Designing a nanobody against a Thermoanaerobacter HEPN domain protein

The site on this target, a HEPN domain-containing protein from Thermoanaerobacter, is mostly helical and mixes nonpolar side chains with charges of both signs. The chemical problem is to cover the nonpolar parts without stranding polar groups, which give up contact with water when they are buried. Every structure and binding change described here is a computed prediction, and none has been measured.

Target sequence: MYDTVAFHCQQAVEKYLKGYLIFYGSSIKKTHDLTVLCNMCTNYNEGFKDFFDDCKFLTVFYNEIKYPPAETYEEVTKEEAQKAFEIAQKIRGFVLEQINS

Starting nanobody (VHH) sequence: QVQLQESGGGSVQAGGSLRLSCVASGSIRRMDIMDWYRQAPGKQRELVAGIFSQGIALYGDFVKGRFTISRDNAKNTVYLQMDSLKPEDTAVYYCAALQMLRSGGLYDYWGHGTQVTVSS

Predicted starting complex, target first:
């Protein structure tokens, strides 16, 4: 359950960062690594440096197929999902502020 | 084109309850996330609650169990039940929705807001 929340938060941030880059005319890499996208955004606004650790945290939640190995599976906790959600909303606000000004 | 319409705002005494509703119209596809934000005069807009299409709800820290978000996916409607209201909950409440596209884009929709006023 919380795994899906965290995945959606990673996906939302990926799309906000890509949308930001498109808005400023940047080429887009086909990547799901939020740290790569965040670094690219710093070329347009240094304020994105403040989100690097947040993007590093979120990027681990990307998974095209949510099928854990039989031997080990670490569920996303409510606390991790809450943190992911707060990060996603923080970056959402920052991006929208820039493209709506 | 998608439009969000809030309703259910109004004035209540401290300790009272209100239920906000937000309908997303103009799209046949479910919203991936629907949220409530609020903004009091002179303050920054802050997250109240968000709910994902699969039903998981998350809340801002100040809520402390007083509010409950829910959604009806068939109607593209989100609700915010607000109980034990305090004067500090006085704000304009905004509905927002996120629709993520398979093509890699997203749409981020916002309502016009509904006023909630809590008297002491």
């Amino acid at each position: 359950m919380y795994d899906t929340v965290a995945f959606h938060c990673q996906q939302a941030v990926e799309k906000y960062l890509k949308g930001y880059l498109i808005f400023y005319g940047s080429s887009i890499k086909k990547t799901h690594d939020l740290t790569v996208l965040c670094n690219m955004c710093t070329n347009y606004n240094e304020g994105f440096k403040d989100f690097f650790d947040d993007c590093k945290f979120l990027t681990v939640f990307y998974n095209e197929i949510k099928y854990p190995p039989a031997e080990t599976y670490e569920e996303v906790t409510k606390e991790e999902a809450q943190k992911a959600f707060e990060i996603a909303q923080k970056i959402r606000g920052f991006v929208l502020e820039q493209i709506n000004s | 084109q998608v439009q969000l319409q809030e309703s259910g705002g109004g004035s209540v005494q401290a300790g009272g309850s209100l239920r906000l509703s937000c309908v997303a119209s103009g799209s046949i596809r479910r919203m991936d996330i629907m949220d409530w934000y609020r903004q009091a005069p002179g303050k920054q807009r802050e997250l109240v609650a968000g709910i994902f299409s699969q039903g998981i709800a998350l809340y801002g820290d100040f809520v402390k169990g007083r509010f409950t978000i829910s959604r009806d996916n068939a109607k593209n409607t989100v609700y915010l039940q607000m109980d034990s209201l305090k004067p500090e909950d006085t704000a304009v409440y905004y509905c927002a929705a996120l629709q993520m596209l398979r093509s890699g884009g997203l749409y981020d929709y916002w309502g016009h807001g509904t006023q909630v006023t809590v008297s002491s």

Numbering runs sequentially along each chain, with no antibody scheme applied. Changes are always in the binder, and each mutant is made from and compared with the best design so far. At first that is the starting nanobody, which has no reliable predicted placement on the target.

1. Would D35->N/F52->L/Y59->I leave the binder holding the target any differently from the starting design? Yes, more weakly, by prediction. The changes remove a negative charge from CDR1 and replace two aromatic rings in CDR2 with aliphatic side chains. Neither design is placed reliably, so the loss cannot be traced to a contact or to any one change.

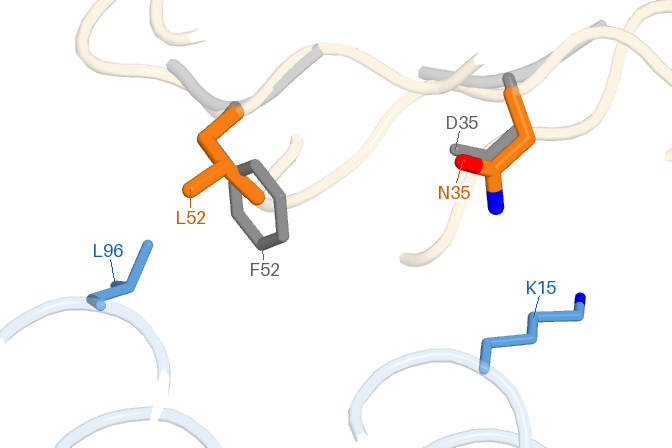
F52->L and D35->N are shown with target K15 and L96, the old binder laid onto the new pose, with old side chains gray, new ones orange and target residues blue. These views use one predicted model apiece and draw its polar contacts as dashes; the text goes by what most predictions agree on, which may be fewer bonds.

2. What does L106->T do to the modelled interaction with the target? It loosens it. Threonine makes this CDR3 position smaller and more polar, leaving less nonpolar surface to bury. That might matter, but the binding geometry is uncertain both before and after.

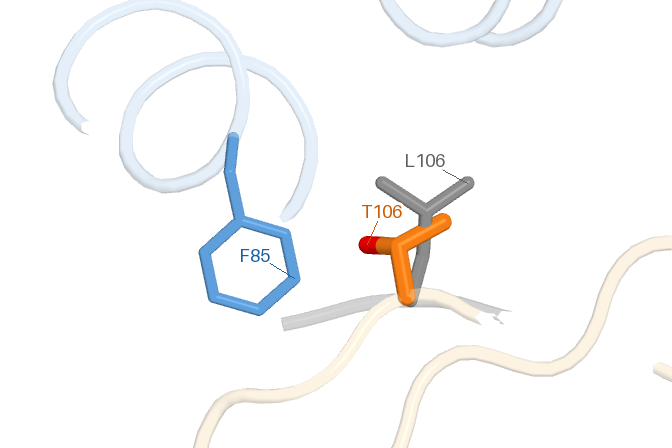
L106->T is shown with target F85, the old binder laid onto the new pose.

3. How is the predicted favourability of binding affected by I56->D/A97->D/D108->N? It goes down. Nonpolar residues in CDR2 and at the base of CDR3 become acids, while CDR3 loses an acid further along. Burying a new charge can be costly, but there is no dependable model of the complex to show whether that happens.

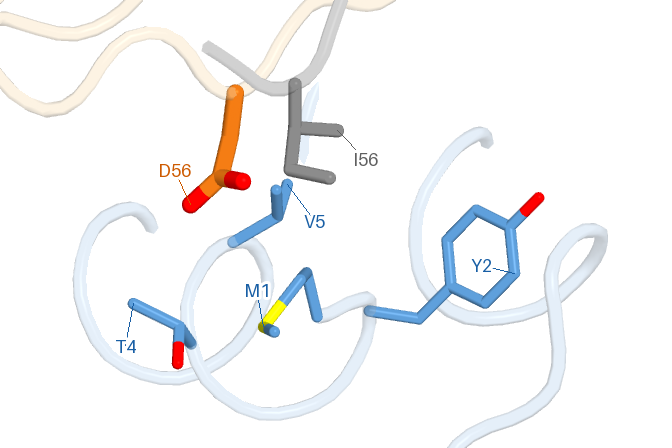
I56->D is shown with target M1, Y2, T4 and V5.

4. Weaker or stronger: the binder with Y59->T? Weaker, as computed. This CDR2 position keeps a hydroxyl but loses its ring. Both mutants that replace Y59 have fared worse, though neither settles on the target clearly enough to reveal why.

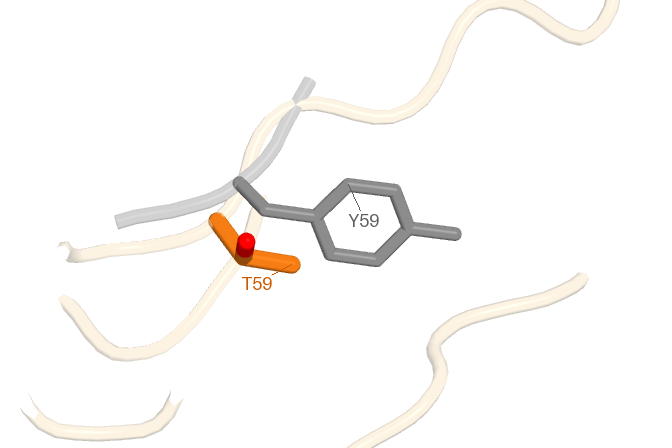
Y59->T is shown, with no target residue close enough to be drawn.

5. Would D108->E be expected to alter how the binder holds the target? Yes, it is expected to bind more weakly. Glutamate keeps the negative charge in CDR3 and extends it by a methylene group. Charge alone therefore seems not to be enough here, although the pose remains unresolved.

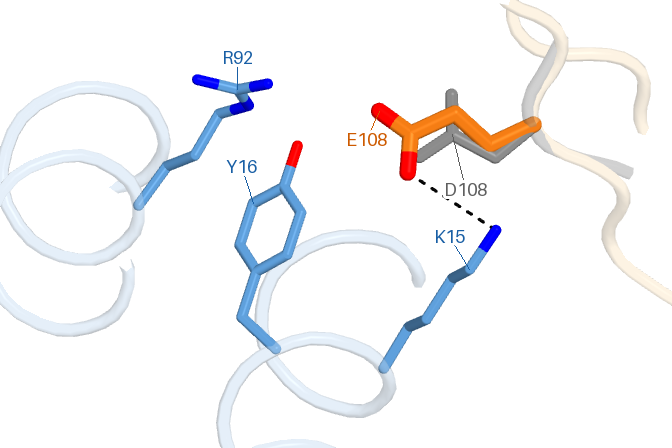
D108->E is shown with target K15, Y16 and R92, the old binder laid onto the new pose.

6. What does D108->N, on its own, do to the predicted interaction? It loosens it. Asparagine nearly matches aspartate in size and shape but is neutral. No trustworthy contacts are available, yet the result suggests that shape alone is not enough either.

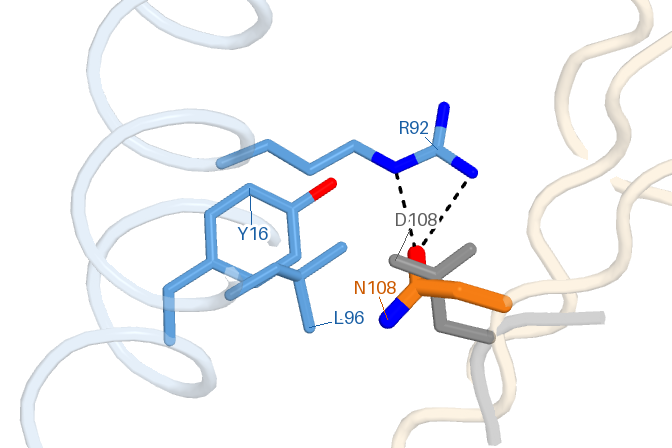
D108->N is shown with target Y16, R92 and L96.

7. How does D108->L affect the computed favourability of binding? It goes down. Leucine offers neither a charge nor side-chain hydrogen bonds, and the placement is still in doubt. The three substitutions together suggest a preference for a short acid at binder position 108. The starting design remains the best design so far.

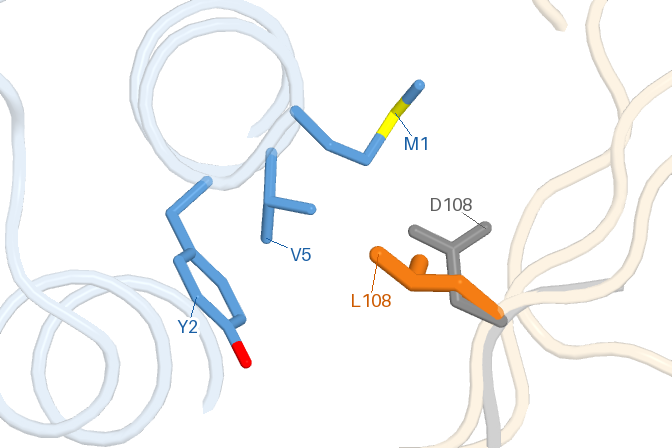
D108->L is shown with target M1, Y2 and V5, the old binder laid onto the new pose.

8. Is the binder with Q99->R predicted to be weaker or stronger? Stronger. A neutral amide in CDR3 becomes a long, positively charged side chain, and the binder now takes a definite position on the target. R99 itself makes no consistent contact with the target, so its contacts do not explain the gain. It may act indirectly, perhaps on the shape of the loop. Q99->R is carried forward.

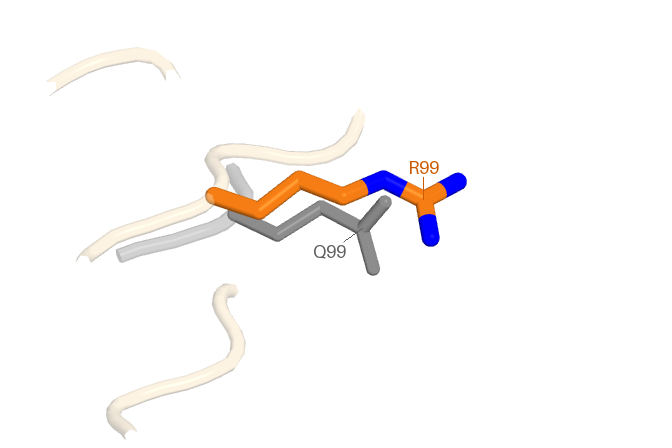
Q99->R is shown, with no target residue close enough to be drawn.

9. Would L58->F/A96->G/L106->K change predicted binding relative to the best design so far? Yes, it becomes much weaker. Before the changes, L58 in CDR2 rests against target Q82 and F85, A96 in CDR3 grazes target R92, and L106 in CDR3 lies against target K15 and Y16. Afterwards the binder has no reliable placement. Lysine beside target K15 could be repelled, phenylalanine could crowd its neighbours, and glycine could loosen the base of the loop, but this mutant cannot separate those possibilities.

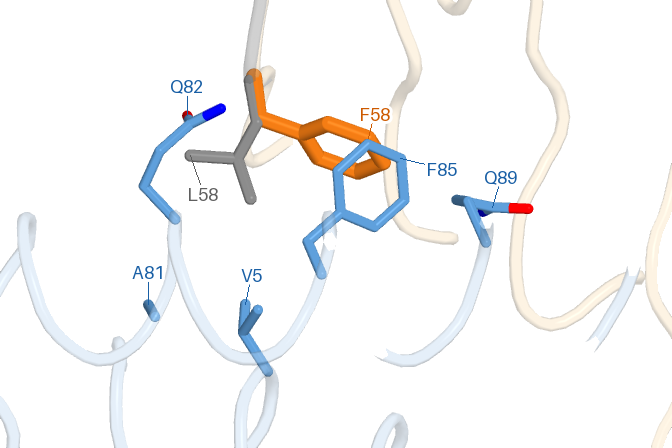
L58->F is shown with target V5, A81, Q82, F85 and Q89, the mutant laid onto the earlier design's pose.

10. What does M100->E do to the modelled interaction? It loosens it greatly. M100 in CDR3 nestles among target H8, Q11, A12 and K15, and with glutamate the defined pose is lost. The nearby lysine might seem to invite an acid, but much of a lysine side chain is hydrocarbon. A flexible, nonpolar methionine probably suits this spot better than a carboxylate that must shed water to enter it.

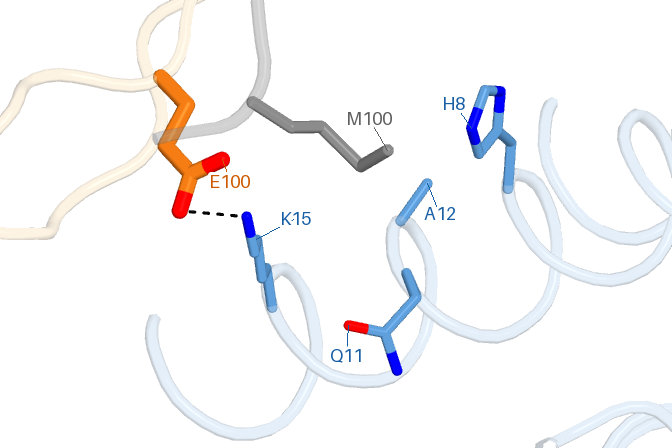
M100->E is shown with target H8, Q11, A12 and K15.

11. How is the predicted favourability of binding affected by F52->L/Q54->D/L101->D? It goes down sharply. In CDR2, F52 sits against target V5, H8, C9 and F85, while Q54 only brushes target M1, T4 and V5. L101 in CDR3 has marginal contact with target K15. The mutant cannot be placed with confidence. Losing the well-packed ring is a plausible cause, as is putting an acid beside a largely nonpolar patch, but neither is tested alone.

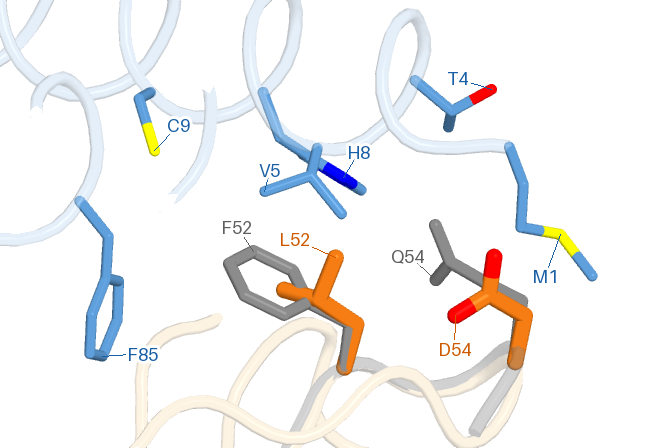
F52->L and Q54->D are shown with target M1, T4, V5, H8, C9 and F85, the mutant laid onto the earlier design's pose.

12. Weaker or stronger: the binder with I33->V/G104->R/Y109->E? Much weaker, in the prediction. The original residues make only glancing contacts: I33 in CDR1 with target F85, and G104 and Y109 in CDR3 with target K15 and R92 respectively. After the changes, the placement becomes uncertain. Arginine near target K15 may bring like charges together, though the smaller valine or the loss of the tyrosine ring could also be responsible.

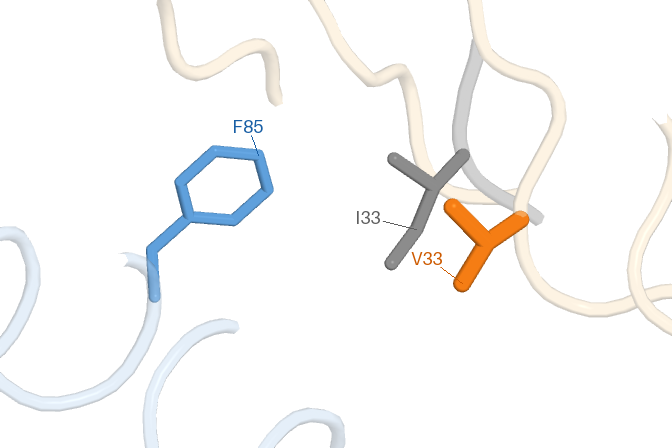
I33->V is shown with target F85.

13. Would G105->A make any difference to how the binder is predicted to hold the target? Yes, it binds more weakly. G105 in CDR3 just reaches target K15, and adding a methyl group leaves the binder without a dependable pose. So slight a contact does not explain the loss, and one substitution cannot show that glycine is required.

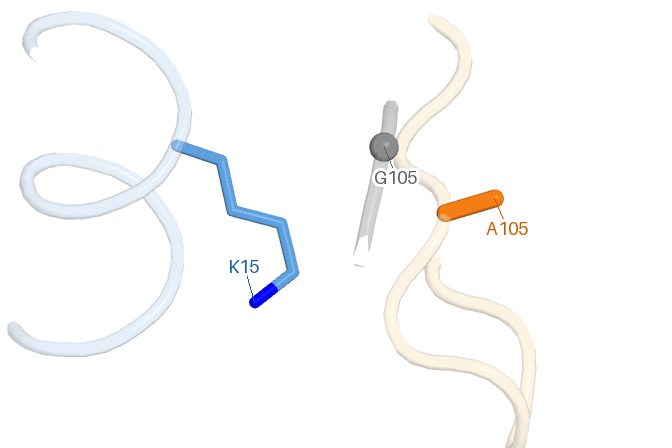
G105->A is shown with target K15.

14. What does Y109->L do to the computed interaction? It loosens it. Y109, at the end of CDR3, has only a light contact with target R92, yet with leucine the binder's position becomes doubtful. The ring may help support the loop, which would also fit the result of the mutant containing Y109->E.

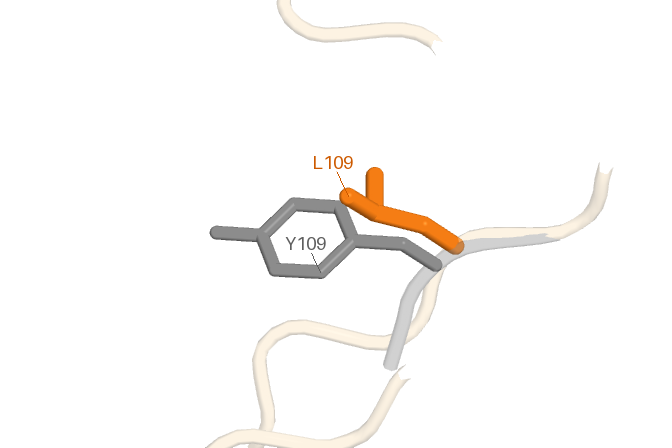
Y109->L is shown, with no target residue close enough to be drawn.

15. How does G104->D affect the predicted favourability of binding? It goes up. Where glycine merely skims target K15, aspartate lies against target K18 and forms a salt bridge with it. Binder S103 also gains a backbone hydrogen bond to target K15. The new acid comes close to the like charge of target E14, but the gains apparently outweigh that cost. A preference for negative charge beside these lysines would also fit the mutant containing G104->R. G104->D joins Q99->R in the best design so far.

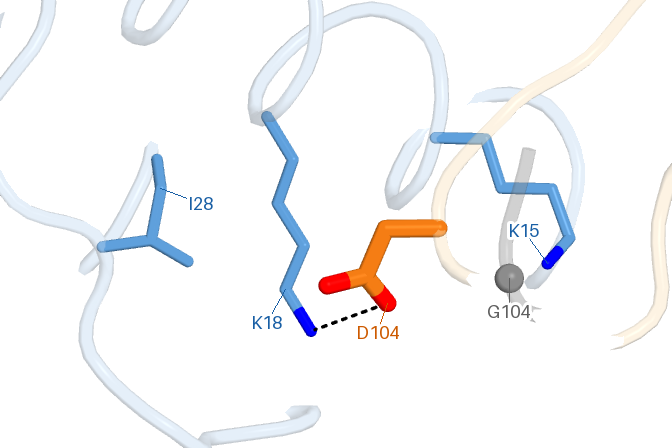
G104->D is shown with target K15, K18 and I28.

16. Is the binder with M100->Y expected to be weaker or stronger? Much weaker. Methionine still fits among target H8, Q11, A12 and K15, whereas tyrosine leaves no well-defined complex. Its rigid ring and hydroxyl may be hard to accommodate there. Taken with M100->E, this suggests that the position needs a side chain that is both slender and nonpolar.

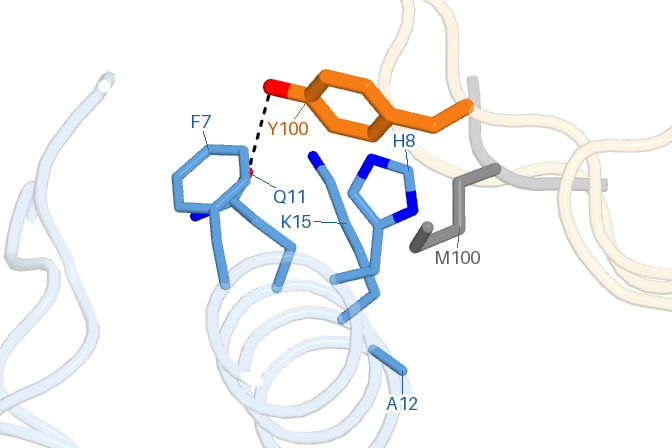
M100->Y is shown with target F7, H8, Q11, A12 and K15.

17. Would D35->N alone leave the binder holding the target any differently from the best design so far? Yes, far more weakly, as modelled. D35 in CDR1 forms a salt bridge with target R92, and with asparagine the binder loses its reliable placement. Since the two side chains are nearly the same size, the missing charge is the likely cause.

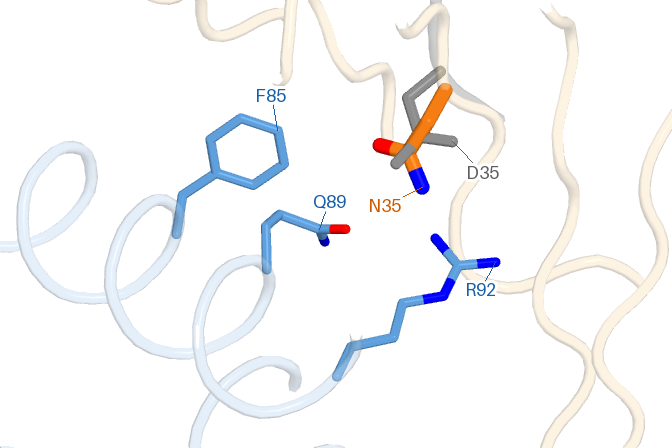
D35->N is shown with target F85, Q89 and R92.

18. What does Q54->F/L101->E/G105->L do to the predicted interaction? It tightens it greatly. In CDR2, Q54 scarcely meets target T4 and H8, whereas F54 packs against target T4, V5 and H8. In CDR3, E101 keeps the backbone hydrogen bond that L101 makes to target K15, and L105 touches that lysine as lightly as glycine does. Elsewhere, binder L106 gains packing with target A12, while binder F52 loses it with target C9. The new ring is the most visible improvement, and E101 may suit the lysine-rich neighbourhood, but no change can be credited alone. Leucine's presence also shows that position 105 need not be glycine in this combination, despite the result for alanine. All three changes are carried forward.

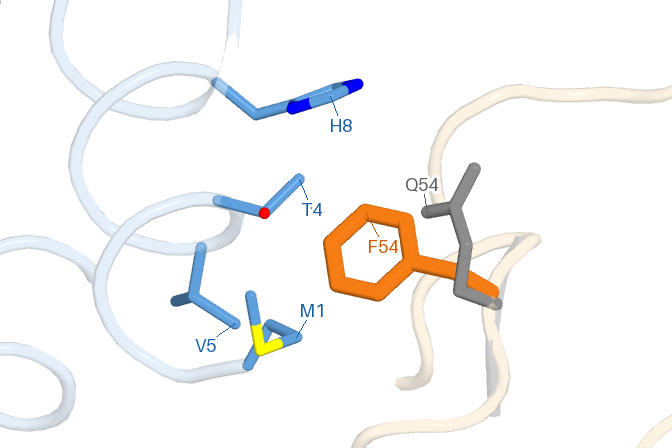
Q54->F is shown with target M1, T4, V5 and H8.

19. How is the computed favourability of binding affected by D35->N in this updated design? It goes down steeply. This time the binder stays in place, and the salt bridge from CDR1 to target R92 becomes a hydrogen bond. Binder D32 gains packing with target H8 and binder L98 with target Y16, while binder L58 loses it with target Q82 and binder L106 with target A12. A neutral hydrogen bond appears to be a poor substitute for the ion pair, in agreement with the earlier D35->N mutant.

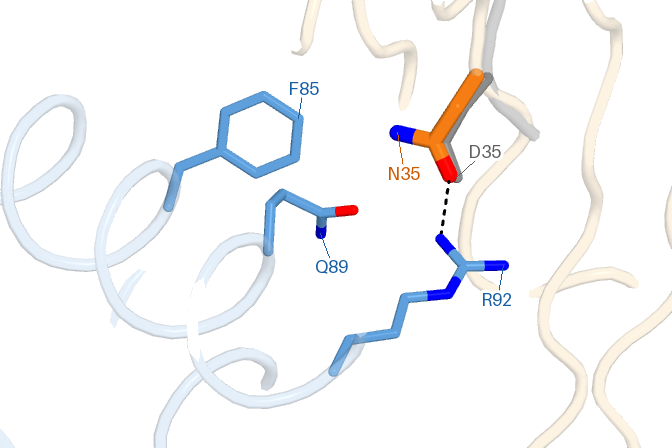
D35->N is shown in the updated design with target F85, Q89 and R92.

The best design overall is mutant 18, which carries Q54->F/Q99->R/L101->E/G104->D/G105->L. It is predicted to bind far better than the starting nanobody, and its interface is modelled with confidence.

Final sequence: QVQLQESGGGSVQAGGSLRLSCVASGSIRRMDIMDWYRQAPGKQRELVAGIFSFGIALYGDFVKGRFTISRDNAKNTVYLQMDSLKPEDTAVYYCAALRMERSDLLYDYWGHGTQVTVSS

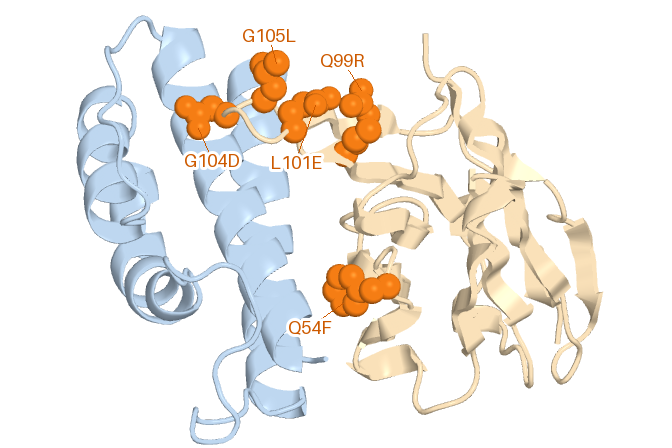
The whole final complex is shown with the target pale blue, the binder pale orange and the side chains that differ from the start as orange spheres.

For this target, the predictions favor nonpolar packing combined with acids placed against its basic residues. Binder D35 and D108 both form salt bridges with target R92, and D108 also hydrogen bonds to target Y16. Binder D104 pairs with target K18, while binder residues 101 and 103 make backbone hydrogen bonds to target K15.

The packing favors a slender, nonpolar M100 among target H8, Q11, A12 and K15, with binder L106 beside target A12, K15 and Y16. In CDR2, the aromatic F52 and F54 and the aliphatic I56 and L58 together cover target Y2, T4, V5, H8, Q82 and F85, though none is tested alone. Binder Y59 adds a backbone hydrogen bond to target Q82. The framework contributes too, with Y37 hydrogen bonding to target Q89, L47 against target F85 and Q89, and W110 against target L96. Binder R99 and Y109 are favored despite little or no direct contact.

The predictions disfavor neutralising binder position 35, lengthening or neutralising 108, placing an acid or an aromatic ring at 100, and making 106 polar. Less certainly, they argue against positive charges near the target's K15 and K18. Like charges remain close where binder D61 meets target E86 and binder D104 meets target E14, and whether relieving them would help is untested.